# Nanobody design against a DUF4286 protein

The target, a DUF4286 domain-containing protein from Bacteroidota: MIIYNVTIQVDWSIHEDWLQWMNSVHIPETLNTGMFTHHRLVRLLEVEETDGPTYAVQYFTPTVFNYHQFKDNFSGYIRQKEIENWGDKMISFATVMQVVDEV

The starting binder, a nanobody (VHH): QVQLQESGGGLVQPGGSLRLSCAASGLEFEFYIRSWYRQAPGKERELVATTDNQFNTEQYADSVKGRFTISRDNAKNTVSLQMNSLKPEDTAVYYCNLRVGQNFRLKSYWGQGTQVTVSS

A model of the two together, with the target as the first chain:
């Protein structure tokens, strides 16, 4: 199981609109690529929030091949839509991980 | 420890050019966002240009598109801003900003700023 984790710092001025956009537009669009099976959206606790809250969205896929297909064929235009909507008020960092154990 | 040093500011005539540079030290590996911001007197700090190494994207403020170009040199660990066709409204203190991903968190580092003044 592969996790594509995106950590996102969101400016306070767009917080509620961004969260609705994430749930109603961005996450469905990302899942509709067919490369991920499901997602988890979380808010980071115990971090500095002076400039806004920090979230992570995690997309799950059974294979690294699906992740590479997503990165090569879809991630570019999805990133462009993020920039067009939010500019620098949404700033993100991606980490790809493999599940080695779970209960 | 990450440290940022800006250079290349100064006084220039309208229509002229400047090249700002920002050198970063104290980084071992780089997955980060490099940005230029500016702040004119009495105004809020605004994004000018940014480059993102993870997605190979660049973003520019509408007011500078076609005139400013952000670039980076990973070997020298620098980011630069080429500013052409400068206008009086570009007068501001320009700040380098570096964001790094570490432990699933974003850390942000700011330079001290360099003054750019465009006047006839």
């Amino acid at each position: 199981m592969i996790i594509y984790n995106v950590t996102i710092q969101v400016d306070w001025s767009i917080h509620e609109d961004w969260l609705q956009w994430m749930n109603s537009v961005h996450i469905p669009e990302t899942l509709n690529t067919g490369m991920f099976t499901h997602h988890r959206l979380v808010r980071l606790l115990e971090v500095e929030e002076t400039d806004g809250p920090t979230y992570a969205v995690q997309y799950f896929t059974p294979t690294v091949f699906n992740y590479h297909q997503f990165k090569d064929n879809f991630s570019g235009y999805i990133r462009q839509k993020e920039i067009e909507n939010w500019g620098d008020k949404m700033i993100s960092f991606a980490t790809v991980m493999q599940v080695v154990d779970e209960v | 420890q990450v440290q940022l040093q800006e250079s290349g500011g100064g006084l220039v005539q309208p229509g002229g050019s400047l090249r700002l540079s920002c050198a970063a030290s104290g980084l071992e590996f780089e997955f980060y966002i490099r940005s230029w911001y500016r702040q004119a007197p009495g105004k809020e700090r605004e994004l000018v240009a940014t480059t993102d190494n993870q997605f190979n994207t660049e973003q520019y403020a509408d007011s500078v598109k076609g005139r400013f170009t952000i670039s980076r040199d990973n070997a020298k660990n620098t980011v630069s801003l080429q500013m052409n066709s400068l206008k009086p409204e570009d007068t501001a203190v320009y700040y380098c900003n570096l964001r790094v991903g570490q432990n699933f968190r974003l850390k942000s580092y700011w330079g001290q700023g360099t003054q750019v003044t465009v006047s006839s």

At the site, the binder's CDR3 lies across target strands bearing Thr7, Ile91, Phe93 and Thr95. CDR2 meets the target helix at Arg79 and Ile83, while the framework reaches the target's loop residue Asp88. Numbering is sequential along each chain, not an antibody scheme.

All structures and binding changes here are computed predictions, with no measurement to confirm them. Each step edits the working design, the best one so far.

## CDR3 beside target Thr7 and Val47

Step 1 pairs Phe104His with Arg105Tyr and comes out behind the starting design in the prediction. Originally, binder Phe104 rests against target Thr95 and Met97 and makes a backbone hydrogen bond to Thr7, while binder Arg105 touches target Val47. The edited binder cannot be placed reliably, so neither edit can be singled out, and both are dropped.

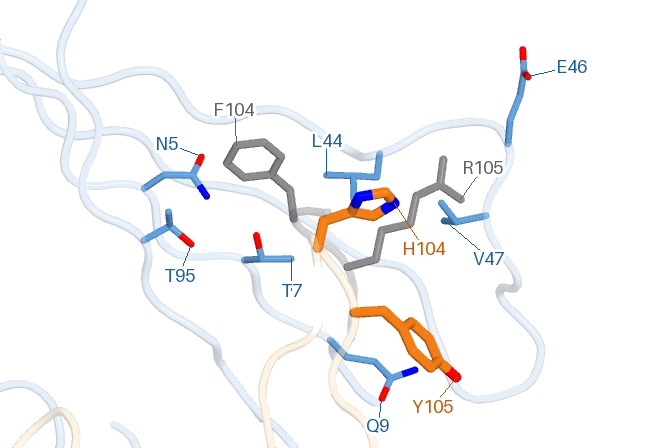
Phe104His and Arg105Tyr near target Thr7, Val47 and Thr95, with old side chains gray, new ones orange and target residues blue. Here and below, any dashes link polar atoms that lie close in one sampled model; the text follows the consensus of the predictions, so the two can differ.

Step 2 tries Phe104Leu and Arg105Glu, and computed binding goes up. Both join the working design. The new residues keep the same target partners, hydrogen bond included, so contacts alone do not explain the gain. Leucine preserves a nonpolar side chain at 104, which suggests that an aromatic ring is unnecessary there.

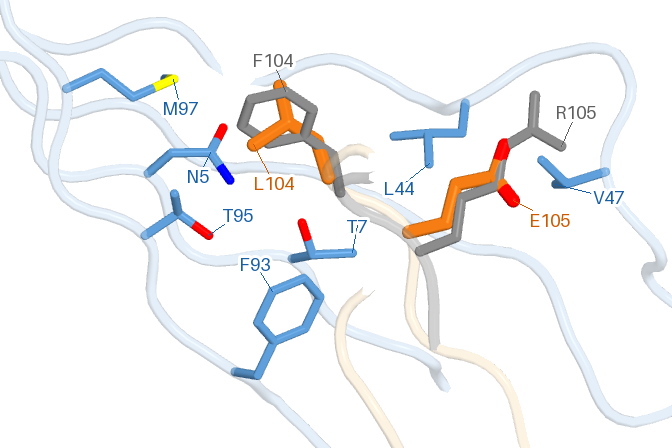
Phe104Leu and Arg105Glu near target Thr7, Val47, Thr95 and Met97.

Leu104Ser, in step 3, is expected to hurt, and leucine stays. The model finds no dependable placement for this variant. Serine could still offer a backbone hydrogen bond, so the likelier cost is the loss of nonpolar bulk against target Thr95 and Met97.

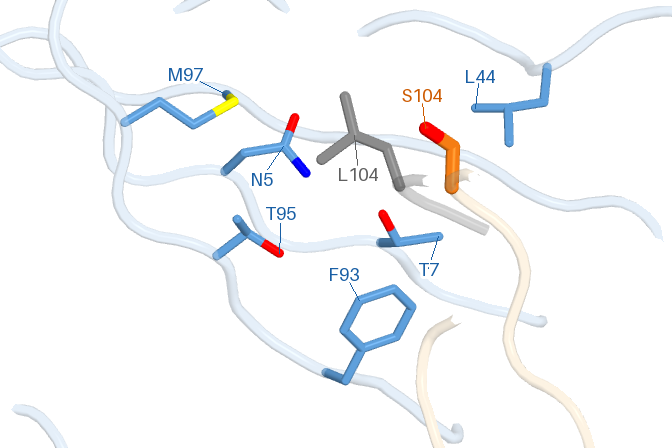
Leu104Ser near target Thr7, Thr95 and Met97.

## The target strands and the neighboring helix

Step 4 combines Phe31Tyr and Leu106Trp, for a large predicted loss. In the working design, binder Phe31 in CDR1 only grazes target Phe93, whereas binder Leu106 sits against target Thr7, Ile91 and Phe93. Tryptophan may be too bulky for that spot, but the new binding geometry is uncertain and the edits are not separated. Neither is kept.

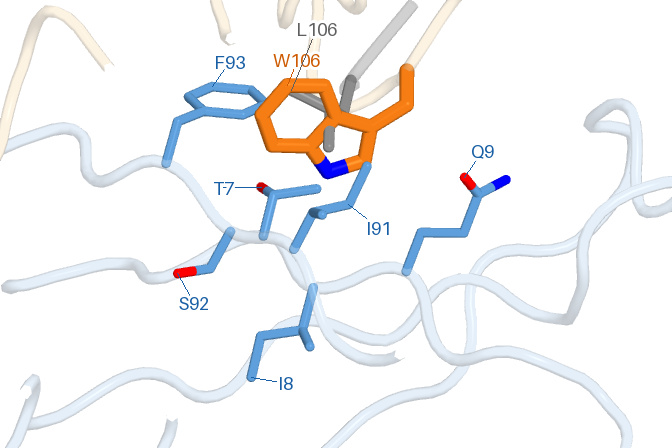
Leu106Trp near target Thr7, Ile91 and Phe93.

With Phe55Gln in step 5, computed binding goes down, so phenylalanine remains. This CDR2 ring lies against target Arg79, which also forms a salt bridge with binder Asp52. Aromatic faces pair well with arginine, and flexible, polar glutamine may be a poor substitute, though the variant has no trustworthy pose to check.

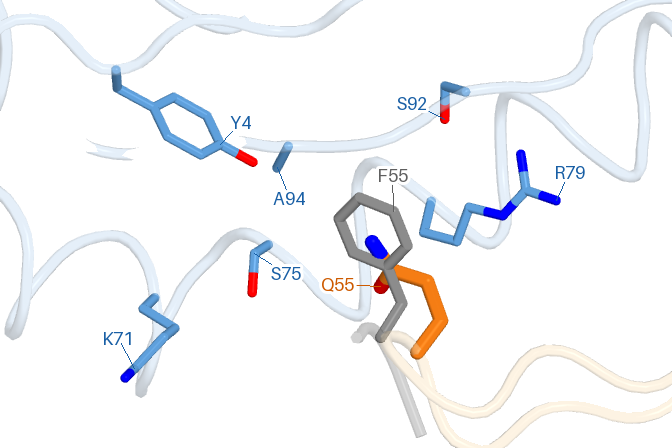
Phe55Gln near target Arg79, Ser92 and Ala94.

Step 6, Leu106Ile, brings a large predicted gain and enters the working design. Isoleucine keeps the contacts with target Thr7, Ile91 and Phe93 and adds Ile8 and Ser92. The two side chains are the same size, so shape is the probable cause. Isoleucine branches closer to the backbone and favors an extended conformation, which may seat it more snugly along the strands.

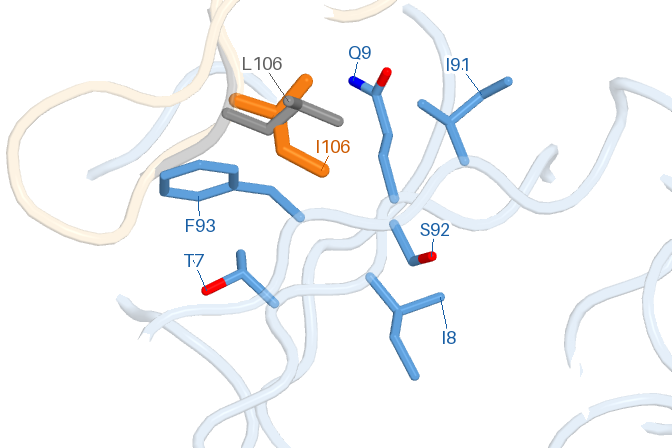
Leu106Ile near target Thr7, Ile8, Ile91, Ser92 and Phe93.

In step 7, Ile106Tyr comes out far behind in the prediction and is discarded. Isoleucine's broad contact with the strands gives way to a complex that cannot be modelled with confidence. Together with the tryptophan variant, this suggests that position 106 has little room for a large ring.

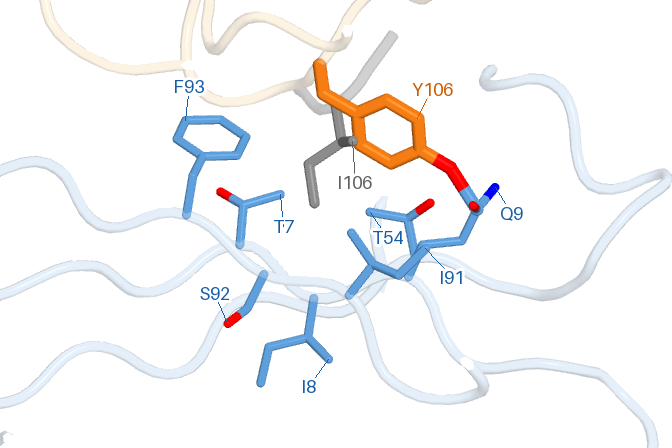
Ile106Tyr near target Thr7, Gln9, Ile91 and Phe93.

## The binder loops around target Phe93

Step 8 makes Arg99Lys and Gly101Ile, and the predicted effect is positive. Both are carried forward. Binder Lys99 keeps arginine's contact with target Ile91 and also reaches Phe93. Where glycine hardly met target Phe93, isoleucine leans on both that ring and Thr7.

Nearby, binder Ile33 gains contact with target Phe93, and binder Ile106 trades target Ser92 for Gln9. Binder Gln54 settles against target Ala94, giving up Phe93 and a hydrogen bond to the Ser92 backbone. Fuller burial of Phe93 may explain the gain, although neither edit can be credited alone.

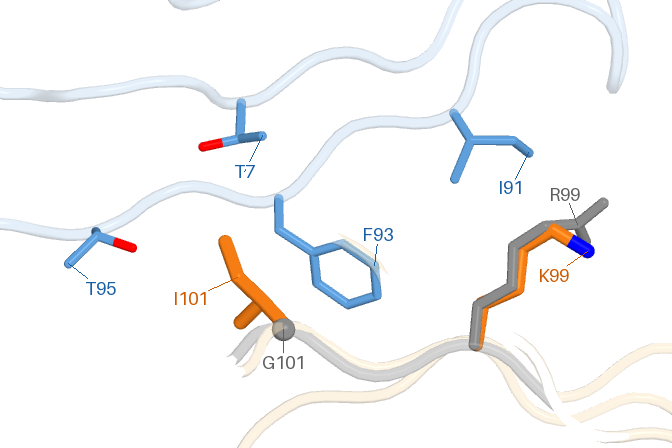
Arg99Lys and Gly101Ile near target Thr7, Ile91 and Phe93.

Ile33Ala and Phe55Trp, in step 9, are expected to hurt badly and are not kept. Binder Ala33 loses isoleucine's contact with target Phe93, while binder Trp55 retains target Arg79 and adds Ser92 and Phe93. Binder Tyr32 picks up target Ile91 and Ser92, but binder Lys99 leaves Phe93 and binder Leu104 loses its hydrogen bond. The new contacts apparently do not repay the lost ones.

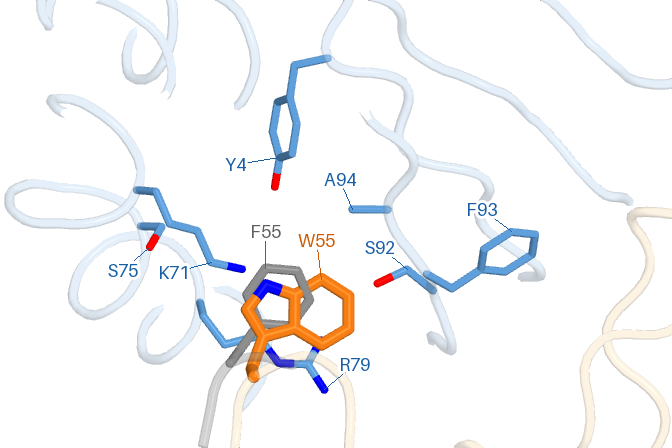
Phe55Trp near target Arg79, Ser92 and Phe93.

Step 10 pairs Phe55Trp with Val100Ala, and computed binding drops sharply. Binder Trp55 touches target Arg79 and Ala94, and binder Ala100 lacks valine's faint contact with target Phe93. The binder's Phe31 and Lys99 also leave that ring, and its Ile106 loses target Ile8. Both edits are dropped. Tryptophan is a suspect because steps 9 and 10 share it, but neither tests it alone.

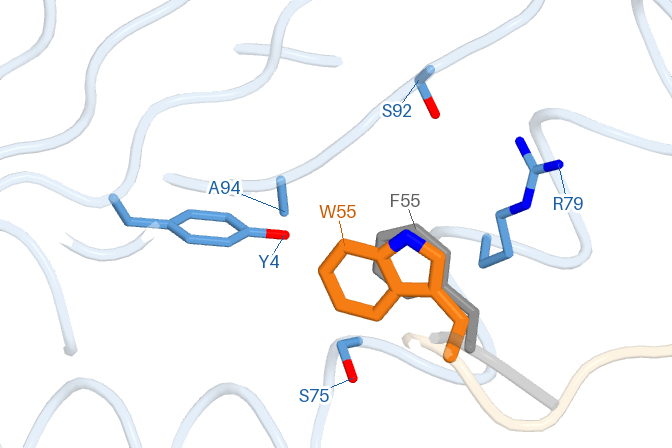
Phe55Trp near target Tyr4, Arg79 and Ala94.

The predicted effect of Ile33Phe in step 11 is strongly negative, so isoleucine stays. The larger side chain meets target Ile91 and Ser92 instead of Phe93, and binder Lys99 and Ile106 lose Phe93 too. Extra bulk here seems to disrupt the cluster around the target ring.

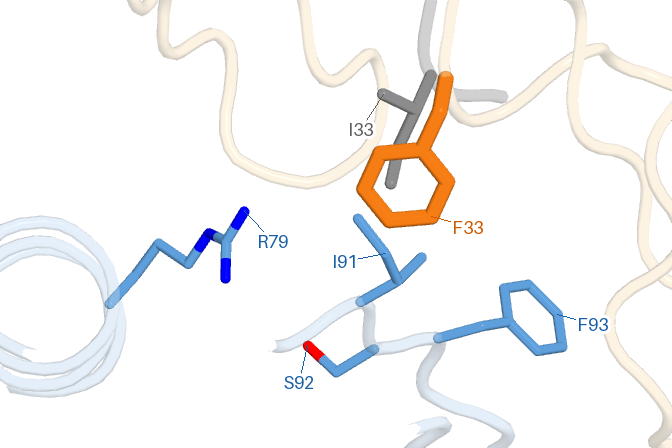
Ile33Phe near target Ile91, Ser92 and Phe93.

Step 12, Phe31Tyr with Val100Tyr, gives a large predicted loss and is rejected. Both tyrosines only brush target Phe93, where binder Phe31 had made firm contact. Binder Asn53 gains target Phe93 and a hydrogen bond to Ala94, and binder Phe55 reaches target Lys71. However, binder Gln54 loses its own bond to Ala94, and framework Tyr37 and Leu47 let go of target Asp88. The cost may lie in these more distant changes.

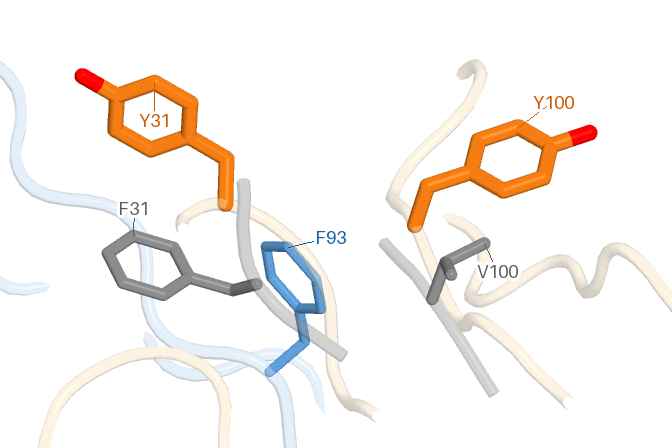
Phe31Tyr and Val100Tyr near target Phe93.

## The rim of the site and the strand contacts

Glu28Thr, in step 13, falls far behind in the prediction, and glutamate is retained. Neither side chain steadily touches the target. Yet binder Phe31, Ile33 and Lys99 all lose target Phe93, while binder Tyr32 and Gln54 move onto it. Position 28 may act indirectly, by shaping CDR1.

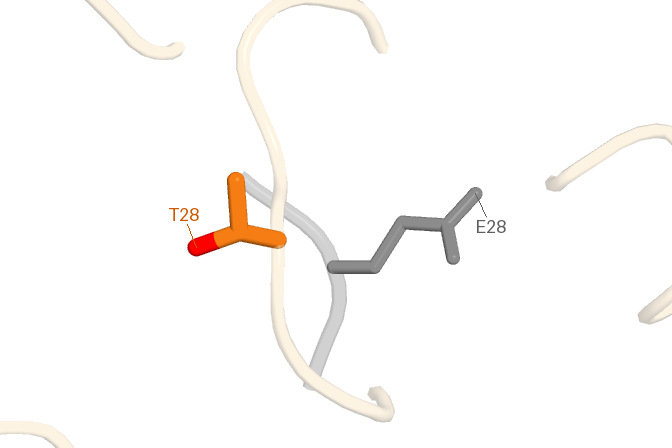
Glu28Thr, with the old binder laid onto the new pose and no target residue close enough to draw.

Step 14 introduces Lys99Val and Glu105Leu, and computed binding goes down steeply. The working design, which stands, uses these positions to reach target Ile91 and Phe93, and Val47, respectively. Valine may be too short to replace lysine, but with paired edits and no reliable structure, the cause remains open.

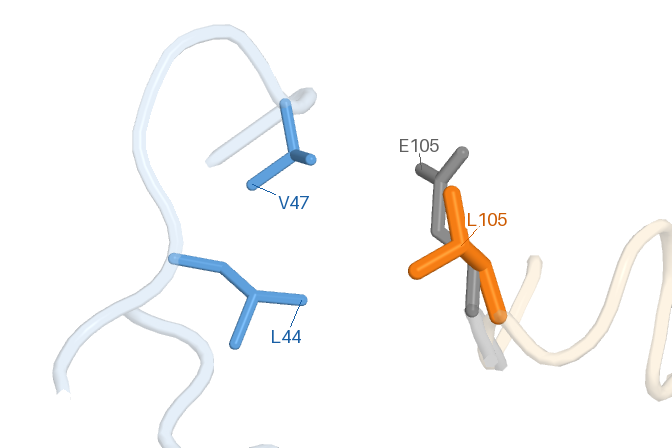
Glu105Leu near target Leu44 and Val47.

Ile101Leu, in step 15, leaves predicted binding about level, and isoleucine stays. Leucine covers the same target residues, Thr7 and Phe93, although binder Leu104 loses its hydrogen bond and its contact with target Thr95. Position 101 appears to accept either shape.

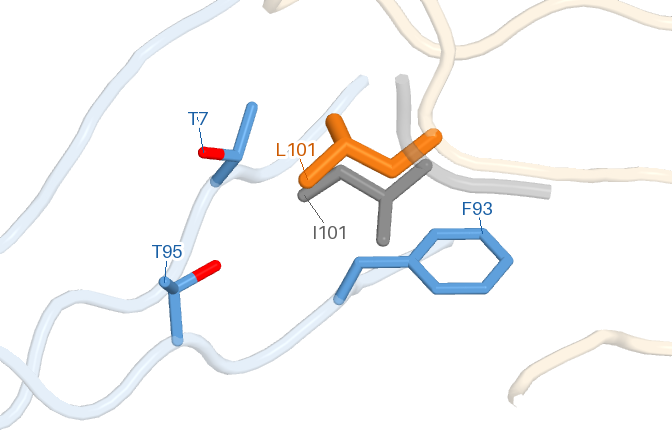
Ile101Leu near target Thr7, Phe93 and Thr95.

In step 16, Phe31Leu and Ile106Val are expected to hurt greatly, and neither is adopted. Both shrink binder side chains that touch target Phe93, with Ile106 also spanning target Thr7, Ile8, Gln9 and Ile91. Looser packing is plausible, but the variant's placement is too uncertain to show it.

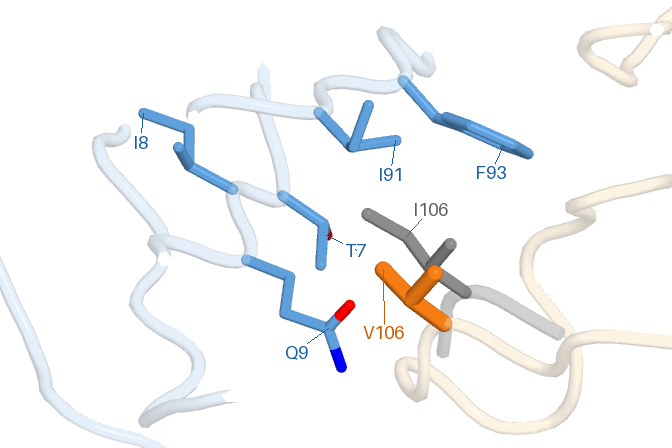
Ile106Val near target Thr7, Ile8, Gln9, Ile91 and Phe93.

Step 17 combines Gln54Trp and Ile101Val, with a strongly negative predicted effect. Binder Trp54 touches target Tyr67 and Ala94 but lacks glutamine's hydrogen bond to the Ala94 backbone. Binder Val101 keeps target Phe93 and loses Thr7. The whole binder shifts: its Tyr32 replaces Phe31 and Ile33 on target Phe93, and its Thr57 leaves target Ile83. Either edit could be responsible, and both are dropped.

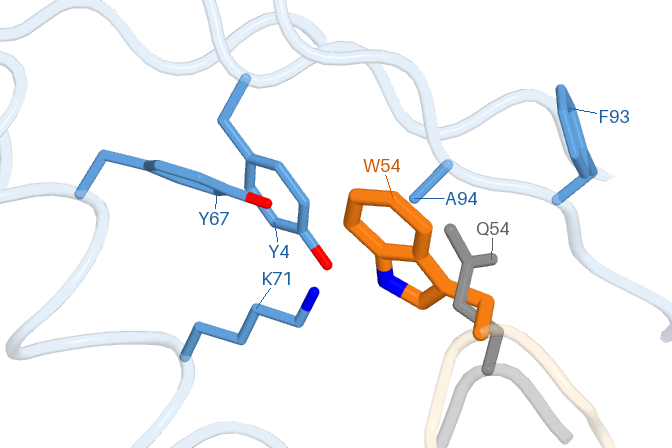
Gln54Trp near target Tyr67, Phe93 and Ala94.

## The whole interface

The best design carries Arg99Lys, Gly101Ile, Phe104Leu, Arg105Glu and Leu106Ile, all in CDR3, and comes out far ahead of the start in the prediction, with a confidently modelled interface.

Its sequence: QVQLQESGGGLVQPGGSLRLSCAASGLEFEFYIRSWYRQAPGKERELVATTDNQFNTEQYADSVKGRFTISRDNAKNTVSLQMNSLKPEDTAVYYCNLKVIQNLEIKSYWGQGTQVTVSS

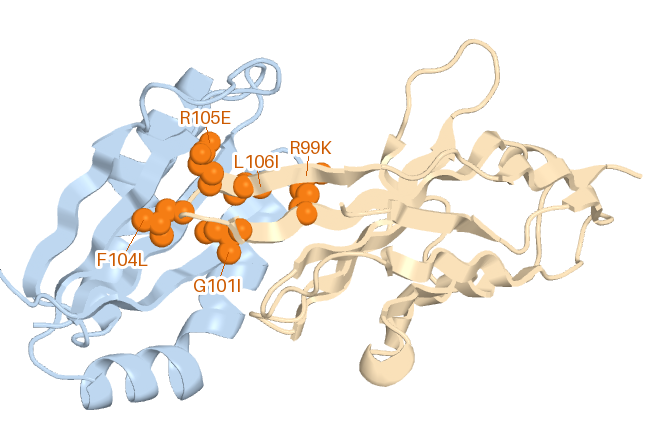
The final complex, with the target pale blue, the binder pale orange and side chains that differ from the start as orange spheres.

The predictions favor a binder that surrounds target Phe93 with closely fitted side chains, supplied here by Phe31, Ile33, Lys99, Ile101 and Ile106. Isoleucine at 106 has the clearest individual support, while 101 takes isoleucine or leucine. At 104 they favor nonpolar leucine, paired with glutamate at 105.

Around this core, the favored design keeps binder Asp52 and Phe55 on target Arg79, and binder Thr57 and Gln59 on target Ile83. Its polar Gln54 and Tyr37 make hydrogen bonds to the target's Ala94 backbone and Asp88, respectively.

The predictions argue against large rings at 33 and 106, serine at 104 and glutamine at 55. Less directly, since the edits came in pairs, they disfavor tryptophan at 54 or 55 and replacing Phe31. They also favor keeping Glu28, even though it makes no steady contact with the target.